Interviewer: The target is a PEGA domain-containing protein from unclassified Candidatus Rokubacteria, possibly one domain of it, and the binder is a nanobody.

Target sequence: MAGYLRVVLRDAAGLDVPGGRILLDGDDHGATPDTIEATLGDHRLAVTCLDRTVEPESRHVYVVACRPENAPVKRFTAA

Starting binder: QVQLQESGGGLVQAGGSLRLSCAASEHIFSRSALGWFRQAPGKEREFVAAISRSGRTTYYADSVKGRFTISRDNAKRTQYLQMSSLKPEDTAVYYCAASLYSAPSKTEELYHYWGQGTQVTVSS

A model of the two together, with the target as the first chain:
Amino acid sequence: MAGYLRVVLRDAAGLDVPGGRILLDGDDHGATPDTIEATLGDHRLAVTCLDRTVEPESRHVYVVACRPENAPVKRFTAA
Amino acid sequence: QVQLQESGGGLVQAGGSLRLSCAASEHIFSRSALGWFRQAPGKEREFVAAISRSGRTTYYADSVKGRFTISRDNAKRTQYLQMSSLKPEDTAVYYCAASLYSAPSKTEELYHYWGQGTQVTVSS
């Protein structure tokens, strides 16, 4: 039984920003945008990017079982 | 050129406390998430603790959670690892690390600058 999160990094104008790293509970899960697998329950999700401030600094997310195509979208903004 | 410098290691009895310090150049300190890793003889280096550039987000290895506290002092350009309730299994060389990223990570590969290490020995 697995859950999924769709993680995206956008600028203030809503355009995709390349080069974001996805951190789940501090572990590197690759680059945005992506759909990542997560165990069920509580997690801390963050995105970090070189030379940019990313907001929010992190999100608490509660993961429920889903198919990858139904993954909730978690949006971060690069400044 | 030395960019990170650890200090404060030494010999301490089990149950004791020790504070490690890591001074960093302003250019690194002002931009970076910071961390501590450790390596016992014959073992792989392992994550201990990390703190975000802002100081608001921290992570700890399960083996040290509740006993160790990471902090940073921007005015002194120094991060600290306060170690309490020390156990013999905490014996290791402790490394200060800094990332090019502002968010902390448990992933060693996301740290780009490393100190020389300071020995901590916990006797029973």

Where is the site?

Designer: It spans strands and loops carrying acidic Asp25, Asp28, Asp51 and Glu57, plus a patch formed by Arg21, Thr48, Cys49 and Leu50. The binder meets it mainly through CDR2 and CDR3. Numbering is sequential along each chain, not by an antibody scheme. All structures and outcomes here are computed, not measured.

Interviewer: Does S52E leave binding better or worse than in the starting design?

Designer: Worse, by prediction. Ser52 in CDR2 hydrogen-bonds to target Glu57. Glutamate puts a like charge beside it, probably causing repulsion, and the side chains of binder Ser54 and Thr57 lose their bonds to Glu57 too.

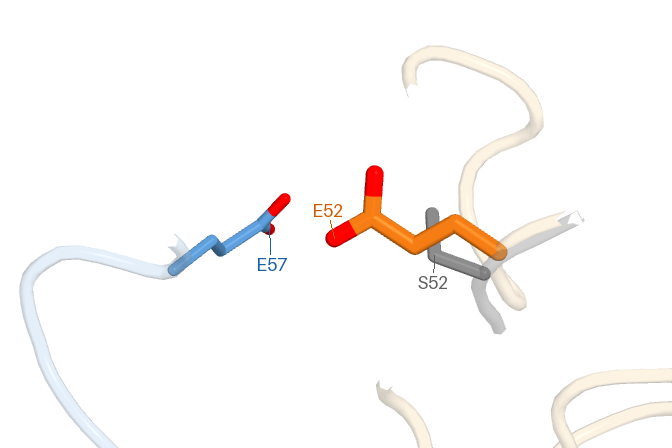
S52E beside target Glu57, with the old side chain gray, the new one orange and the target blue. These views use one predicted model apiece and draw its polar contacts as dashes; a bond that most other predictions lack is treated as absent in the text.

Interviewer: What happens to binding with S102D?

Designer: It probably improves. Ser102 in CDR3 only grazes target Thr48, whereas aspartate hydrogen-bonds to it, plausibly because a carboxylate is a good acceptor for a hydroxyl. This variant becomes the parent sequence, the basis for further mutations.

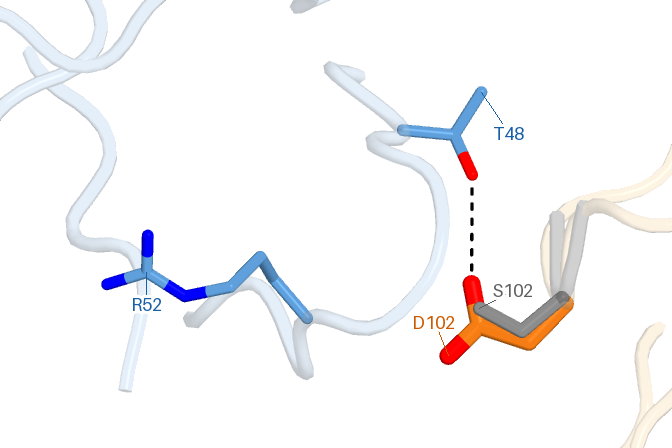
S102D with target Thr48 and Arg52.

Interviewer: Does the variant with T107Y and L110R bind more tightly or more loosely than the parent sequence?

Designer: Far more loosely, the prediction says. Both original CDR3 residues rest against target Asp28, and Thr107 hydrogen-bonds to its backbone. The variant cannot be placed reliably, so its contacts are unknown and neither mutation can be singled out.

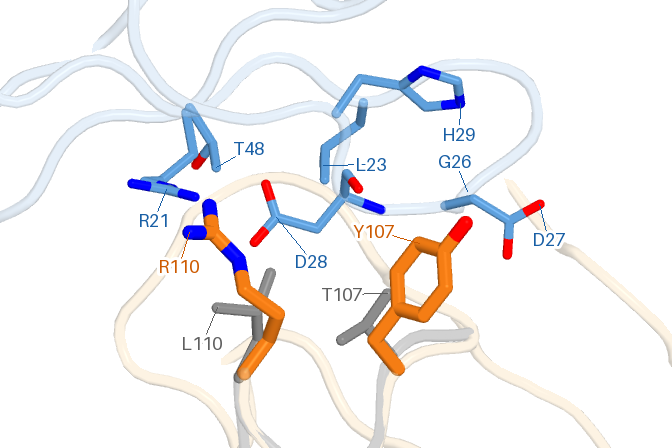
T107Y and L110R laid onto the earlier pose, near target residues including Leu23, Asp27 and Asp28.

Interviewer: Could E109S give the binder a tighter hold?

Designer: No, the modelled hold stays similar. Neither glutamate nor serine at this CDR3 position makes lasting contact with the target. The parent sequence keeps Glu109.

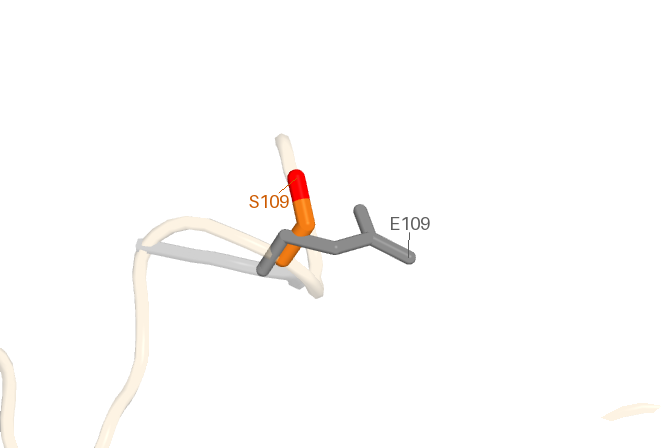
E109S, with no target residue close enough to draw.

Interviewer: For A33S, which way does binding move, if at all?

Designer: Upward: predicted binding improves. Neither alanine nor serine here in CDR1 steadily touches the target, but hydrogen bonds appear elsewhere: binder Arg53 to target Thr53, binder Leu100 to target Asp51 through both backbones, and the binder's Asp102 backbone to target Thr48. The effect may be indirect, through loop positioning. Ser33 joins the parent sequence.

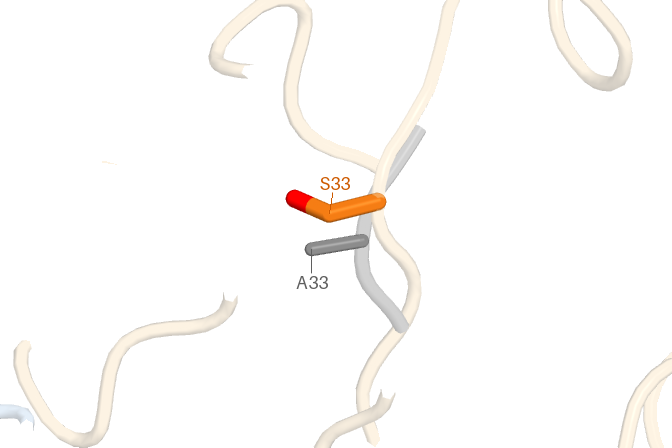
A33S, with no target residue within drawing range.

Interviewer: Do Y101F and K106I together leave binding better or worse?

Designer: Much worse, as computed. In CDR3, Tyr101 lies against target Arg21, Thr48, Cys49 and Leu50, while Lys106 bonds to the backbone of target Asp25 and Gly26. No dependable pose emerges for the variant. Losing the hydroxyl, the amine or both could be responsible.

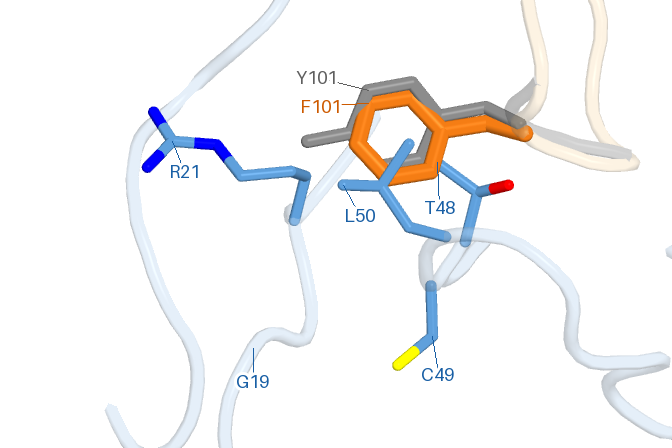
Y101F laid onto the earlier pose, with target Arg21, Thr48, Cys49 and Leu50.

Interviewer: What happens when the binder carries P104V?

Designer: Binding probably deteriorates sharply. Proline and valine at this CDR3 position both just brush target Leu23 and Gly26, so the contacts don't explain it. Perhaps a branched side chain suits the loop's shape poorly.

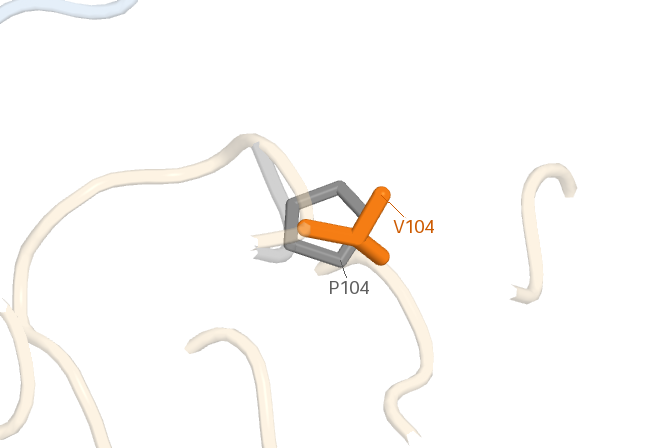
P104V, with no target residue near enough to show.

Interviewer: Does the R31N variant bind more tightly or more loosely?

Designer: More loosely, by prediction. Arg31 in CDR1 forms a salt bridge with target Asp51, which the shorter, neutral asparagine cannot replace. Binder Leu100 also loses its backbone bond to Asp51, and binder Ser105 its packing against target Leu23.

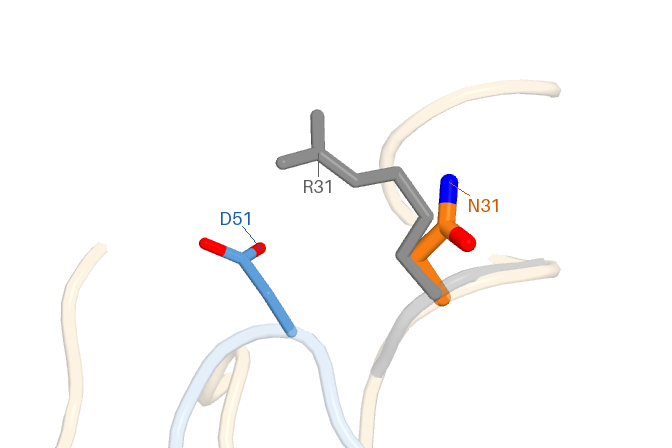
R31N with target Asp51.

Interviewer: Could Y59E with L100V tighten the hold?

Designer: No, a far looser hold is expected. Tyr59 in CDR2 covers target Asp25, Gly26 and Arg44, and glutamate trades that packing for a salt bridge to Arg44. In CDR3, Val100 still touches target Leu50 but lacks leucine's backbone bond to target Asp51. The new bridge apparently cannot offset these losses.

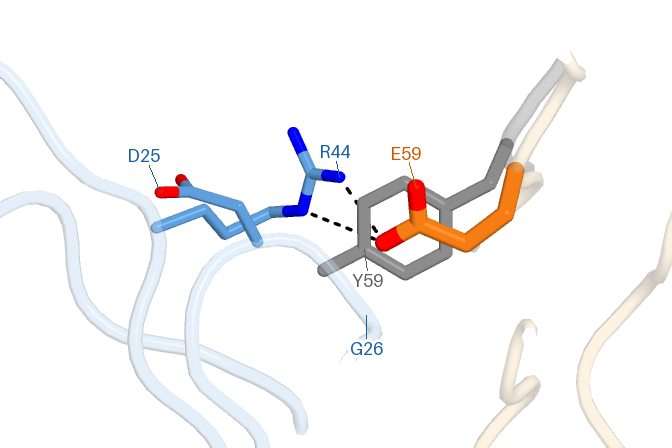
Y59E with target Asp25, Gly26 and Arg44.

Interviewer: For D102E with P104A, what is the direction of any change?

Designer: Upward: computed binding improves. Binder Glu102 keeps the backbone bond to target Thr48, but exchanges aspartate's side-chain bonds to Thr48 and the target's Val54 backbone for bonding and packing with target Thr53. Binder Ala104, like proline, hardly meets the target. Binder Arg53 and Leu100 lose their hydrogen bonds. Glutamate's longer reach may help, though the two mutations aren't separated. Both enter the parent sequence.

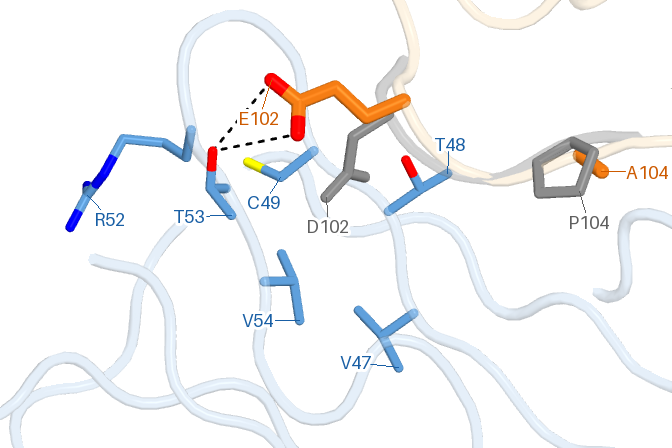
D102E and P104A with target residues including Thr48, Thr53 and Val54.

Interviewer: Is binding better or worse with Y59W and Y101N?

Designer: Far worse, in the prediction. Binder Trp59 keeps the packing on target Asp25 and Gly26 and adds Arg44, but binder Asn101 retains only Thr48 of the target patch that tyrosine covers. Binder Ser54 gains a backbone bond to target Glu57, while the binder's Arg56 and Thr57 side chains release it, and binder Glu102 loses Thr48. The missing ring at 101 is a plausible cause, but isn't isolated.

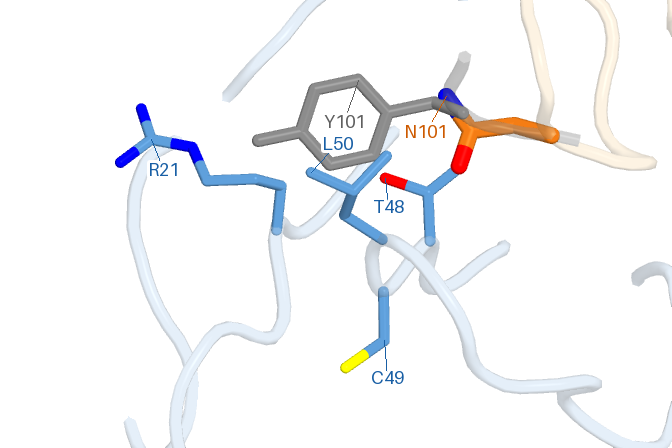
Y101N with target Arg21, Thr48, Cys49 and Leu50.

Interviewer: What becomes of binding with E102S and K106T?

Designer: It probably deteriorates. Binder Ser102 keeps the backbone bond to target Thr48 but loses target Thr53. Binder Thr106 swaps lysine's bond to the target's Asp25 backbone for another to Gly26, and binder Thr107 gains one to target Asp27. Shorter reach at either mutated position may be the cost.

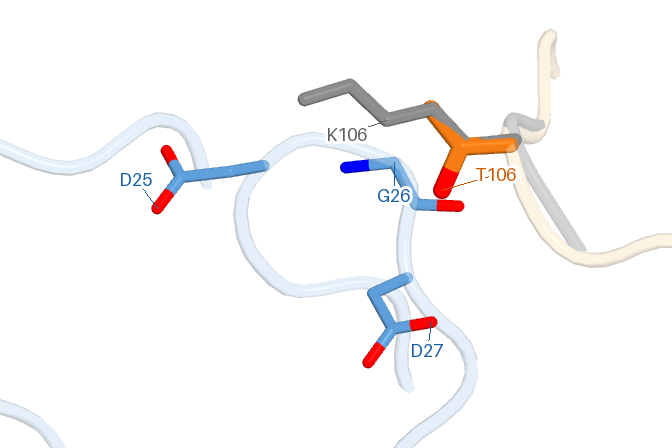
K106T with target Asp25, Gly26 and Asp27.

Interviewer: Does L110K make binding tighter or looser?

Designer: Far looser, as modelled. Binder Leu110 sits against target Asp28, and with lysine there is no trustworthy pose. A positive charge might seem suited to aspartate, but this result and the earlier arginine variant suggest that nonpolar packing matters more here.

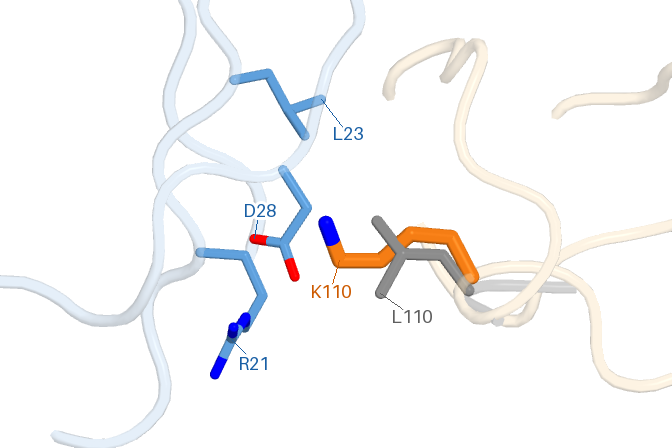
L110K laid onto the earlier pose, with target Arg21, Leu23 and Asp28.

Interviewer: Could A104R with S105T give a tighter hold?

Designer: No, the predicted hold is much looser. Where alanine makes little contact, binder Arg104 brings a like charge near target Arg44. Binder Thr105 keeps serine's bond to the target's Gly26 backbone and adds packing on Leu23, while binder Thr57 loses its side-chain bond to target Glu57. Repulsion is plausible, though either mutation could contribute.

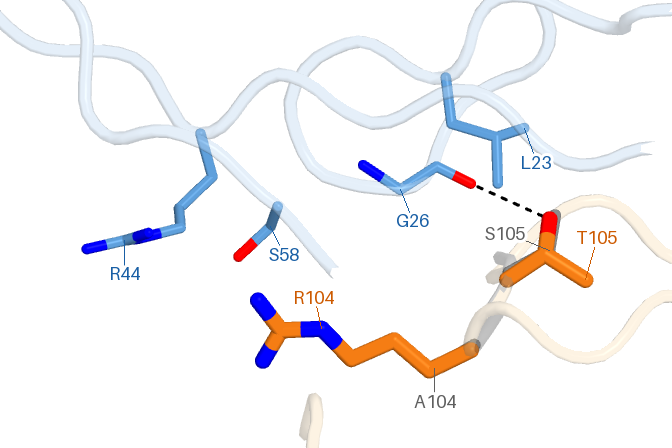
A104R and S105T with target Leu23, Gly26, Arg44 and Ser58.

Interviewer: Which way, if any, does binding go with A103S and K106Y?

Designer: Steeply downward, by computation. Binder Ser103 preserves alanine's contacts with target Thr48. Binder Tyr106 stays on target Gly26 and adds packing on Asp27, to which binder Thr107 now bonds, but lysine's bond to the target's Asp25 backbone disappears. Threonine at 106 loses it too, hinting that it matters, although neither mutation comes alone.

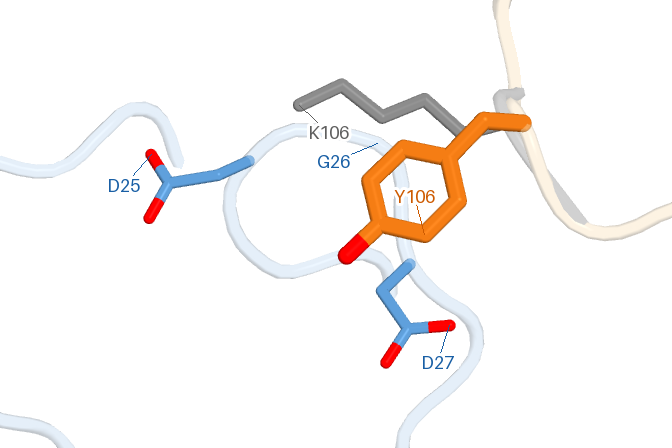
K106Y with target Asp25, Gly26 and Asp27.

Interviewer: Does T57N leave binding better or worse?

Designer: Neither; predicted binding looks about equal. Thr57 in CDR2 bonds to target Glu57 through both backbone and side chain. Asparagine keeps only a side-chain bond, which seems sufficient. The parent sequence retains threonine.

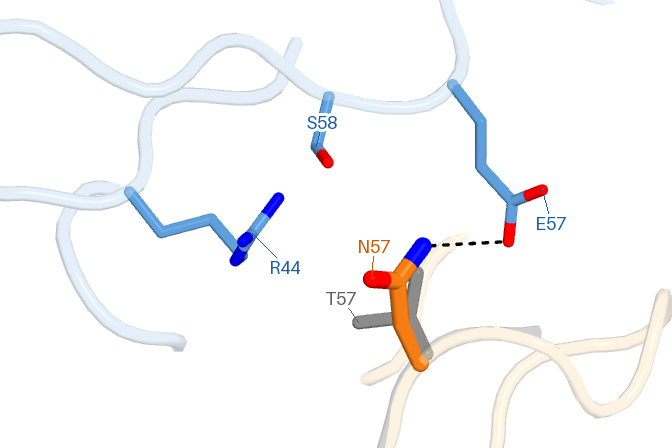
T57N with target Arg44, Glu57 and Ser58.

Interviewer: Which design comes out best overall?

Designer: The one carrying A33S, S102E and P104A relative to the start. It is predicted to bind far better than the starting design, with a confidently modelled interface.

Final binder: QVQLQESGGGLVQAGGSLRLSCAASEHIFSRSSLGWFRQAPGKEREFVAAISRSGRTTYYADSVKGRFTISRDNAKRTQYLQMSSLKPEDTAVYYCAASLYEAASKTEELYHYWGQGTQVTVSS

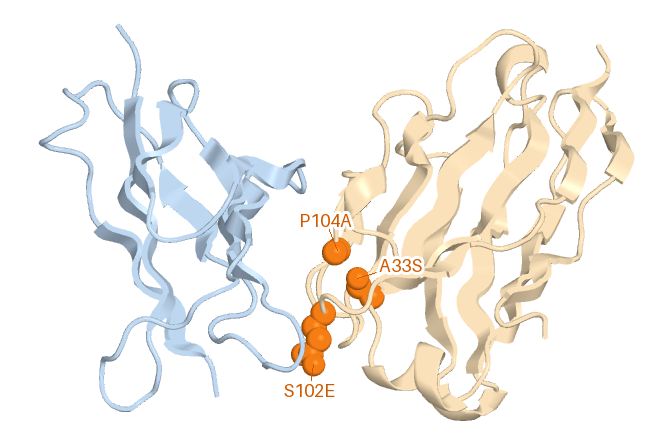
The whole final complex, with the target pale blue, the binder pale orange and side chains that differ from the start as orange spheres.

Interviewer: So what does this target want from a binder?

Designer: The predictions favor hydrogen-bond donors and positive charge around target Glu57, supplied by binder Ser52, Ser54, Arg56 and Thr57, with binder Arg31 facing target Asp51. On the binder they also favor serine at 33, leucine at 110 and an acidic side chain at 102 reaching target Thr48 or Thr53. Binder Ala103, Ser105 and Thr107 add hydrogen bonds involving backbone atoms. Aromatic packing from binder Tyr59 and Tyr101 and the long amine of Lys106 look worth keeping, though that evidence comes from paired mutations.

They disfavor glutamate at binder position 52, positive charge at 110, and valine or possibly arginine at 104, where alanine or proline appears to fit.